# Mutating a nanobody against an immunity 53 family protein

The target was an immunity 53 family protein from Paenibacillus.

Target sequence: MLSLQNNVSKKEVDTLDTLKWLQTWYEQNCNGDWEHSNGVKIETVDNPGWYVEINLVETKLEYKCFDLKEIEKDEQNWYYCKVEDGVFHGAGGAGNLEEILICFKQWATEE

Starting nanobody, numbered sequentially along the chain: DVQLVESGGGLVQPGGSLRLSCAASESIFSVNSLAWYRQGPGEQRELVAVIIKAGFTRYADSVKGRFTISRDNAKNMVYLLMSNLRPEDTAVYYCNRNRGGPWGQGTQVTVSS

Folding the sequences together gives this model.
């Protein structure tokens, strides 16, 4: 018998898992107080694109080092990520929301 | 909503520099993105530079390394510093916000010998 479903790439698996992981990460940081002033913002911007802001204060990630990430493939396909003052910031083109979120997950889960 | 007024345009020689200003009618500290656009004669308006909340900047390929966008939230200003200007930079320049309203009058930049 043949496994026709073994062709799912690591990137495709990472994509499918990222929203679930983000939900779990958010839930794990909710304690009755943190979520009233902190959280996840995902917004559109008029270039066209996305801006993502994730508050890290009082989370395990607050002081974790982040190497600035700047990916620019062309005018339509780009994303930038950085951490400053306890906040993860991501910005990207209209089709690059997933890359921003995957960037956060990969950083948050790496040792 | 925020009203944006452009100024600082003028005539400049190739290789010259010019700083455009964009004054806002009210605080811009909460505005997610602010951008400069330009429109040459007979051309469609094109994005030149964007500054996004948290200080991310992005530039059209034609201006990278020559133009710098910045914002001063305390003064409600957005700036475009243009260096090493070329004749093809000749255009009316406009400042606008994310999903902004009507375009302003713009400010004319002419690069000519």
């Amino acid at each position: 018998m043949l496994s026709l479903q073994n062709n799912v790439s690591k990137k495709e698996v990472d994509t499918l898992d990222t929203l679930k992981w983000l939900q779990t990460w958010y839930e794990q940081n909710c304690n009755g107080d943190w979520e009233h002033s902190n959280g996840v913002k995902i917004e559109t911007v008029d270039n066209p694109g996305w801006y993502v802001e994730i508050n890290l204060v009082e989370t395990k990630l607050e002081y974790k080092c982040f190497d600035l990430k700047e990916i620019e493939k062309d005018e339509q396909n780009w994303y930038y990520c950085k951490v400053e003052d306890g906040v993860f910031h991501g910005a990207g083109g209209a089709g690059n929301l997933e890359e921003i979120l995957i960037c956060f997950k990969q950083w948050a889960t790496e040792e | 909503d925020v009203q944006l007024v452009e100024s600082g345009g003028g005539l400049v020689q190739p290789g010259g520099s010019l700083r455009l200003s964009c004054a806002a009618s009210e605080s811009i500290f909460s505005v997610n993105s602010l951008a400069w656009y330009r429109q040459g004669p007979g051309e469609q308006r094109e994005l030149v530079a964007v500054i996004i909340k948290a200080g991310f900047t992005r530039y059209a390929d034609s201006v990278k390394g020559r133009f710098t966008i910045s914002r001063d939230n305390a003064k409600n200003m957005v700036y475009l510093l243009m260096s090493n200007l070329r004749p093809e930079d000749t255009a009316v320049y406009y400042c606008n916000r994310n999903r902004g309203g009507p375009w302003g009058q713009g400010t004319q930049v002419t690069v000519s010998s």

Every structure and outcome here is a prediction, with no affinity measurement behind it.

## The CDR2 and CDR3 loops

When F to Y at position 56 and R to G at position 58 were introduced into the binder, predicted binding weakened sharply. In the starting design, which served as the baseline, F56 lay against target Y80, K82, H89, G90 and A91. R58 formed a salt bridge with target E72, hydrogen-bonded to the E75 backbone and rested on W78. Glycine offers no side chain for such work, and tyrosine adds a hydroxyl, but the variant could not be placed reliably on the target, so the blame could not be divided.

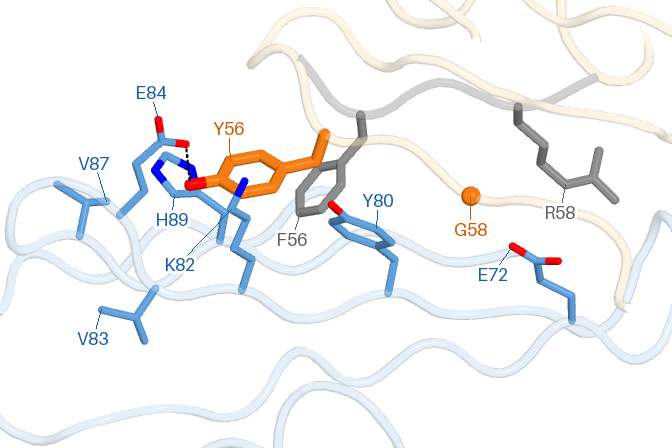
F to Y at position 56 and R to G at position 58 near target E72, Y80, K82 and H89, with old side chains gray, new ones orange and target residues blue. Dashes in these pictures mark polar contacts in a single prediction; the text follows the consensus of the predictions, so the two can differ.

Mutating N to F at position 98 and G to N at position 100 made little difference to predicted binding. Binder N98 had grazed target D46, whereas F98 leaned on target N47, and position 100 made no lasting contact either way. Binder I52 and R58 gained packing against target W78 and Y80, respectively, yet the extra contacts brought no clear benefit.

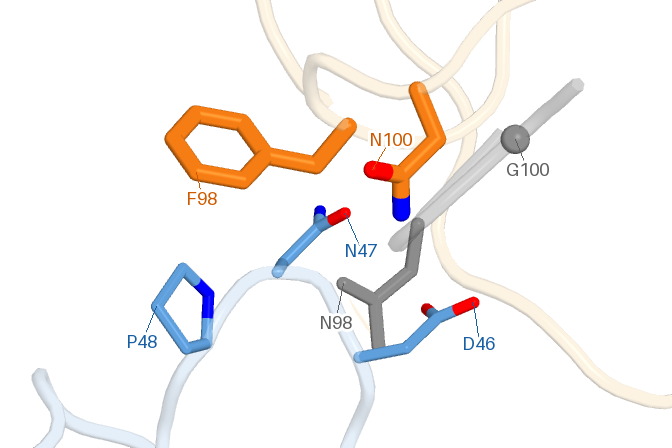
N to F at position 98 and G to N at position 100 near target D46, N47 and P48, with the old binder overlaid on the new pose.

With V to Q at position 50 and T to F at position 57, the modelled grip on the target tightened. The local contacts did not explain why: Q50 only brushed target N47, where valine had packed, and F57 was as marginal against target Y80 as threonine had been. Elsewhere, binder L47 settled against target E75, and the I52 and R58 contacts seen in the previous variant reappeared. This became the baseline.

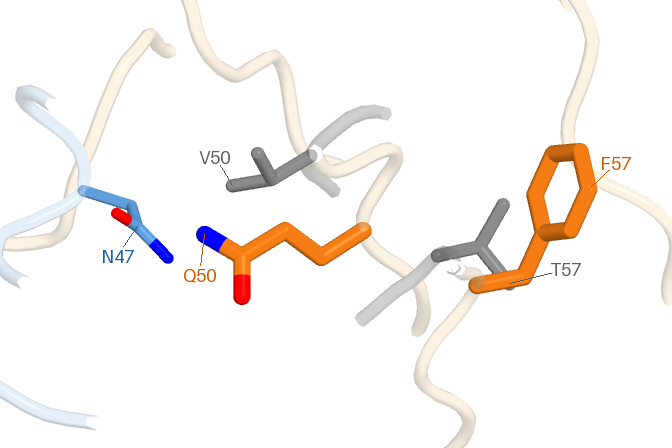
V to Q at position 50 and T to F at position 57, shown with target N47.

The pairing of F to L at position 56 with R to P at position 58 was predicted to be highly unfavorable. The smaller leucine no longer reached target Y80 or C81. Proline touched Y80 but gave up the arginine's contacts with target E72, E75 and W78. The binder shifted, and its A54 lost a backbone hydrogen bond to target K82. The aromatic ring, the arginine or both probably anchored the pose.

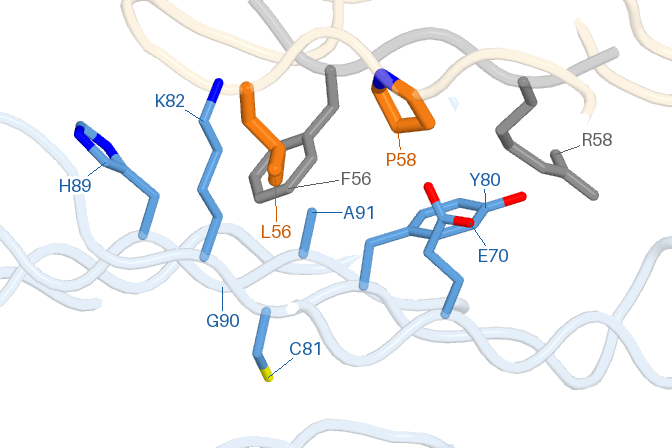
F to L at position 56 and R to P at position 58 beside target Y80, K82, H89 and A91.

When Q to G at position 50 and G to Y at position 55 were introduced, computed binding fell steeply. G50 lost even the faint contact with target N47. Y55 took over the packing on target Y51 and H89 and the backbone hydrogen bond to K82, all previously supplied by binder A54. The bulky ring may have displaced its neighbor, although the glycine at position 50 could also have contributed.

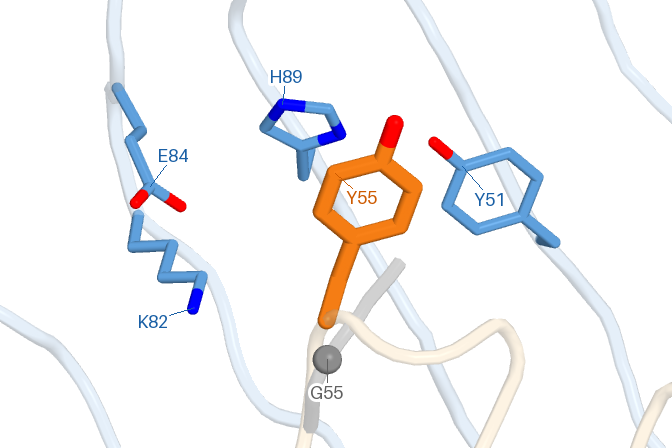
G to Y at position 55 among target Y51, K82 and H89.

## Around the target's D46 and N47

Mutating S to A at position 33, in CDR1, made predicted binding neither clearly stronger nor weaker. Both small side chains sat against target N47, suggesting that the hydroxyl added little in this setting. Binder F56 slipped off target C81, and the baseline stayed as it was.

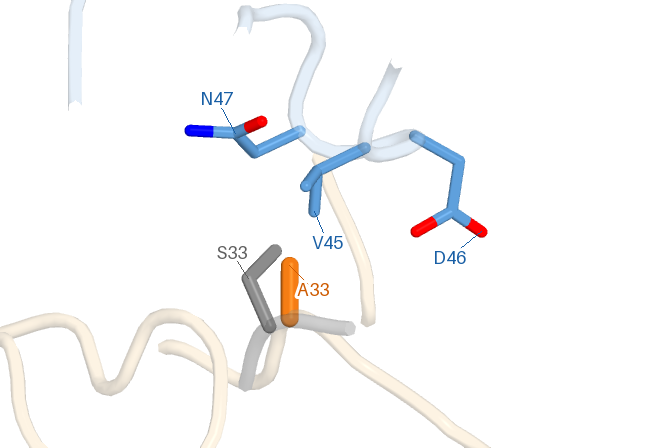
S to A at position 33 beside target V45, D46 and N47.

The predicted grip of the variant with F to S at position 29 and Q to M at position 50 tightened. Position 29 had no stable target contact before or after, while the flexible, nonpolar M50 fitted against target N47, which glutamine had only skimmed. New hydrogen bonds joined binder Y37 to target N47, binder N32 to the target D46 backbone, and the binder G55 backbone to target K82. Losses included a salt bridge from binder R99 to target E75. Methionine was a plausible source of the gain, though it was never tested alone. Both mutations entered the baseline.

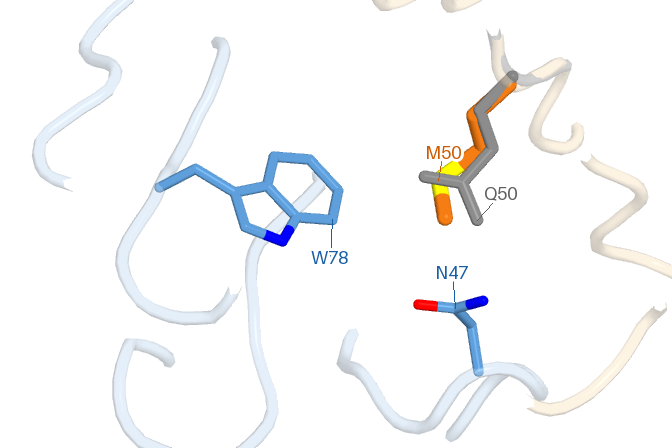
Q to M at position 50 near target N47 and W78.

For N to S at position 98, the prediction was essentially no effect. Asparagine had made glancing contact with target N47, and serine did the same with D46 and N47. A backbone hydrogen bond to N47 passed from binder R97 to R99. As with the earlier phenylalanine, position 98 seemed tolerant.

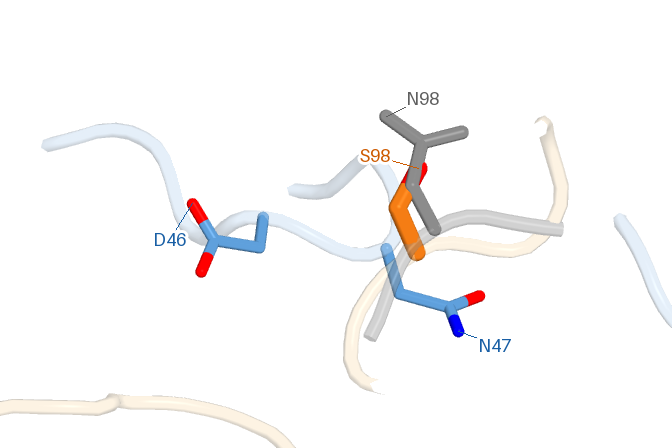
N to S at position 98 beside target D46 and N47.

## The target's E43 strand and the adjoining loops

When K to E at position 53 and R to N at position 97 were introduced, predicted binding became much weaker. In the baseline, binder K53 paired with target E43 and lay along V45 and Y51, while binder R97 paired with target D46. The variant yielded no dependable pose. Reversing one positive charge and removing another probably suited this acidic surface poorly.

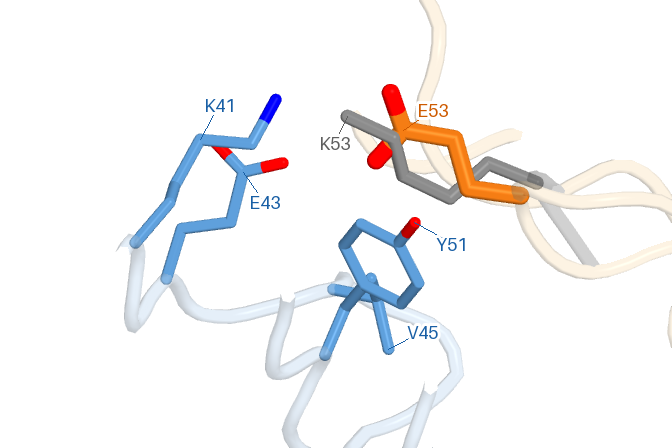
K to E at position 53 near target K41, E43, V45 and Y51.

Together, K to R at position 53 and R to S at position 99 made predicted binding weaker. R53 kept the salt bridge to target E43 and the contact with Y51 but no longer packed on V45. The short S99 only grazed target N47 and P48, abandoning the arginine's hydrogen bond and packing with target Q76. Either loss could have mattered.

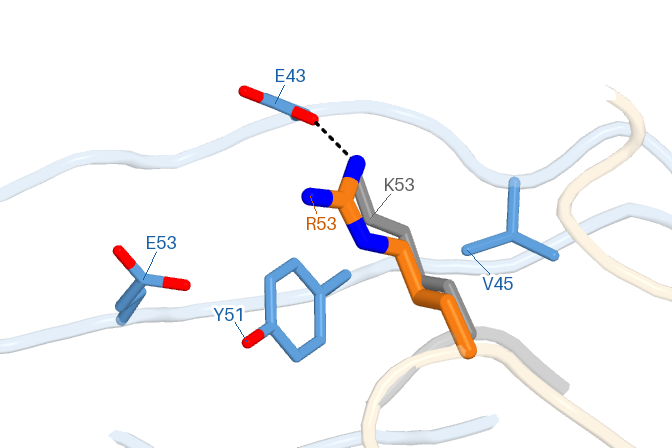
K to R at position 53 near target E43, V45 and Y51.

With S to A at position 33, tried again on the current baseline, the modelled grip tightened. Position 33 now rested on target D46, as either serine or alanine. With alanine, binder R97 also packed on D46, and the backbones of binder N32 and R99 gained hydrogen bonds to target D46 and N47, respectively. Dropping the hydroxyl may have let these loops seat more closely once positions 29 and 50 had changed. A previously neutral mutation can thus be worth retesting, and this one joined the baseline.

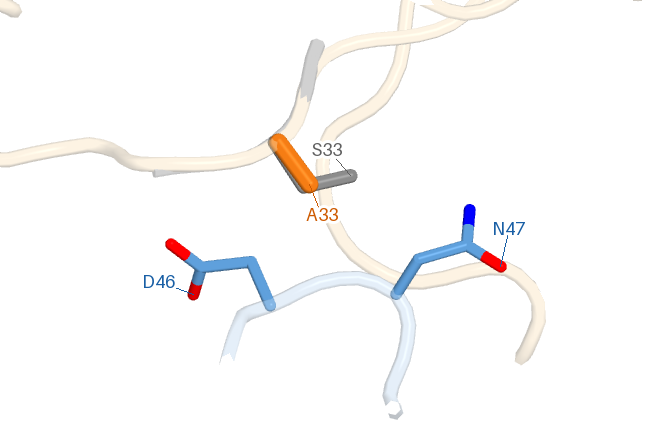
S to A at position 33 beside target D46 and N47.

The combination of N to I at position 32 and R to K at position 97 was predicted to be strongly unfavorable. I32 packed on target E43, V45 and Y51, but both hydrogen bonds from position 32 to target D46 disappeared. K97 retained a positive charge yet none of the arginine's contacts with target D46 and N47. Charge alone was apparently not enough to hold this polar network together.

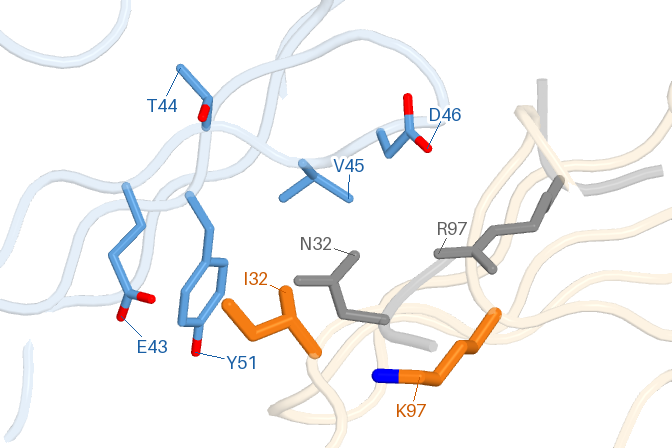
N to I at position 32 and R to K at position 97 near target E43, V45, D46 and Y51.

When K to P at position 53 was introduced alone, computed binding weakened greatly. Proline still packed on target V45 and Y51 but could not form the salt bridge to E43. The backbone hydrogen bond from binder G55 to target K82 also vanished. The missing charge, proline's constraint on the loop, or both were likely responsible.

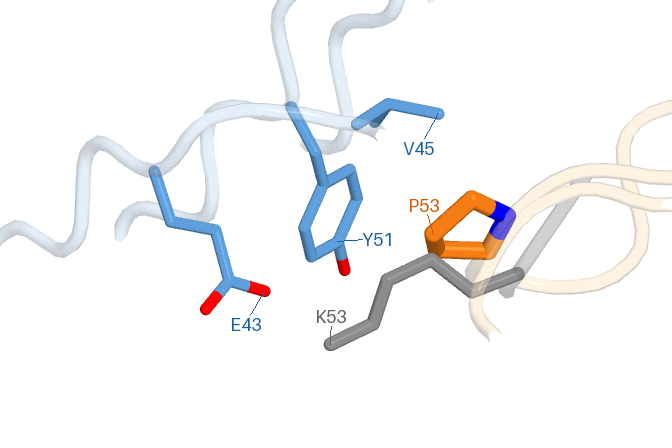
K to P at position 53 beside target E43, V45 and Y51.

Mutating R to L at position 99 made predicted binding far weaker. The arginine had hydrogen-bonded to the target N47 backbone and to Q76, also lying against the latter, whereas leucine merely brushed N47, E75 and Q76. Binder N32 and A33 lost their hold on target D46 too. This suggested that a long hydrogen-bond donor here supported the neighboring loop as well.

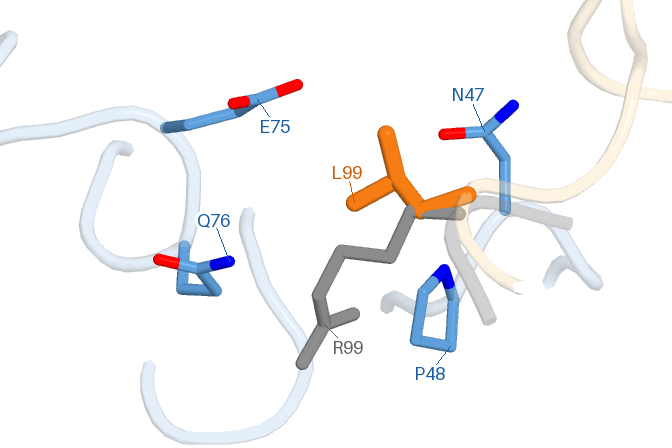
R to L at position 99 near target N47, P48, E75 and Q76.

With I to L at position 52 and A to I at position 54, the predicted grip loosened markedly. L52 rested on target W78 just as isoleucine had. I54 kept the contacts with target Y51 and K82 but lost H89, and binder N32 and A33 came away from target D46. The branched I54 may have been too large for the alanine's niche, though neither mutation was tested separately.

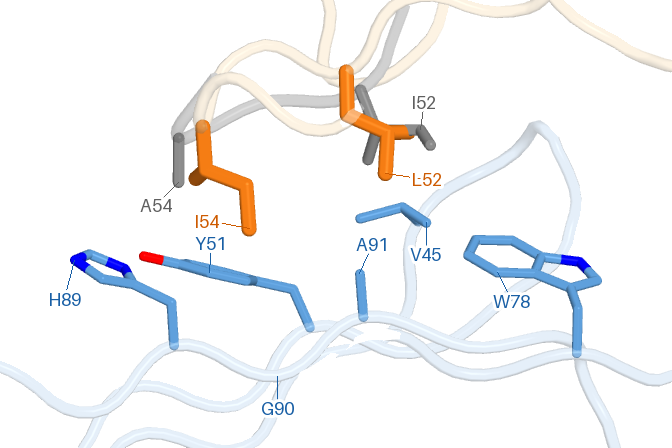
A to I at position 54 and I to L at position 52 among target Y51, W78, H89 and A91.

Combining R to H at position 97 with R to Y at position 99 was very unfavorable in the prediction. H97 preserved a backbone hydrogen bond to target N47 but lost the salt bridge and packing with D46. Y99 scarcely reached N47 and left target Q76 behind. Neither ring appeared able to replace arginine's reach and charge.

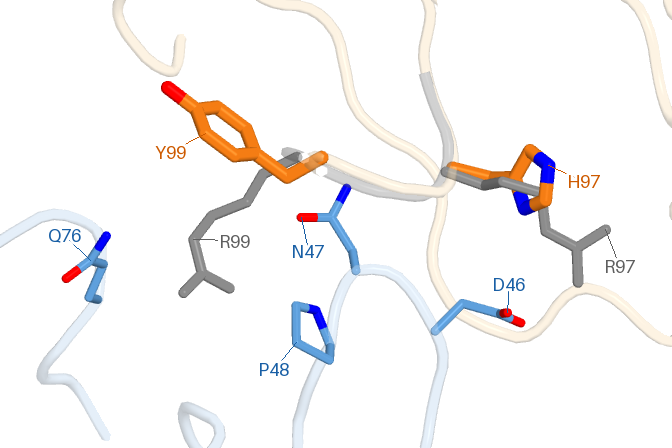
R to Y at position 99 and R to H at position 97 near target D46, N47, P48 and Q76.

## The whole interface

The best design carried F to S at position 29, S to A at position 33, V to M at position 50 and T to F at position 57. It was predicted to bind far better than the starting nanobody, with a confidently modelled interface.

Its sequence: DVQLVESGGGLVQPGGSLRLSCAASESISSVNALAWYRQGPGEQRELVAMIIKAGFFRYADSVKGRFTISRDNAKNMVYLLMSNLRPEDTAVYYCNRNRGGPWGQGTQVTVSS

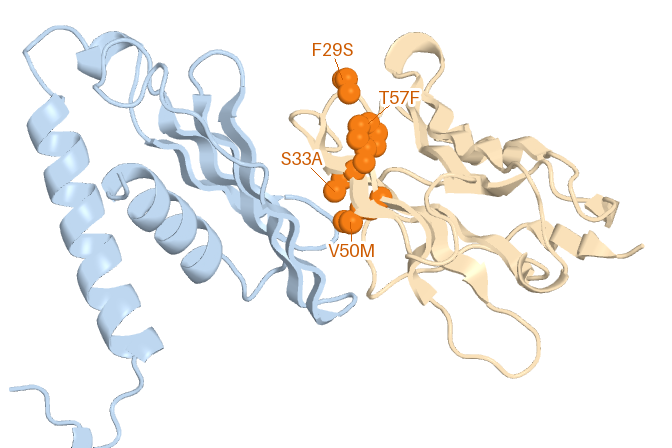
The final complex, with the target pale blue, the binder pale orange and side chains that differ from the start as orange spheres.

The predictions favored positive binder side chains facing the target's acids: K53 at E43, R58 at E72 and R97 at D46. They also favored a long hydrogen-bond donor, R99, reaching target N47 and Q76. Single mutations supported K53 and R99, while the evidence for R58 and R97 came from paired changes.

On the target's strands, the favored arrangement was an aromatic F56 spanning Y80, K82 and H89 to A91, an aliphatic I52 on W78, and small residues at binder positions 54 and 55. Around target D46 and N47, it was a polar N32, a small A33, a flexible M50 and a hydrogen bond from framework Y37, with room for variation at position 98.

The changes to avoid, on these predictions, were removing those positive charges, putting proline into CDR2, adding bulk at positions 54 and 55, and trading the hydrogen bonds around target D46 and N47 for hydrophobic contact.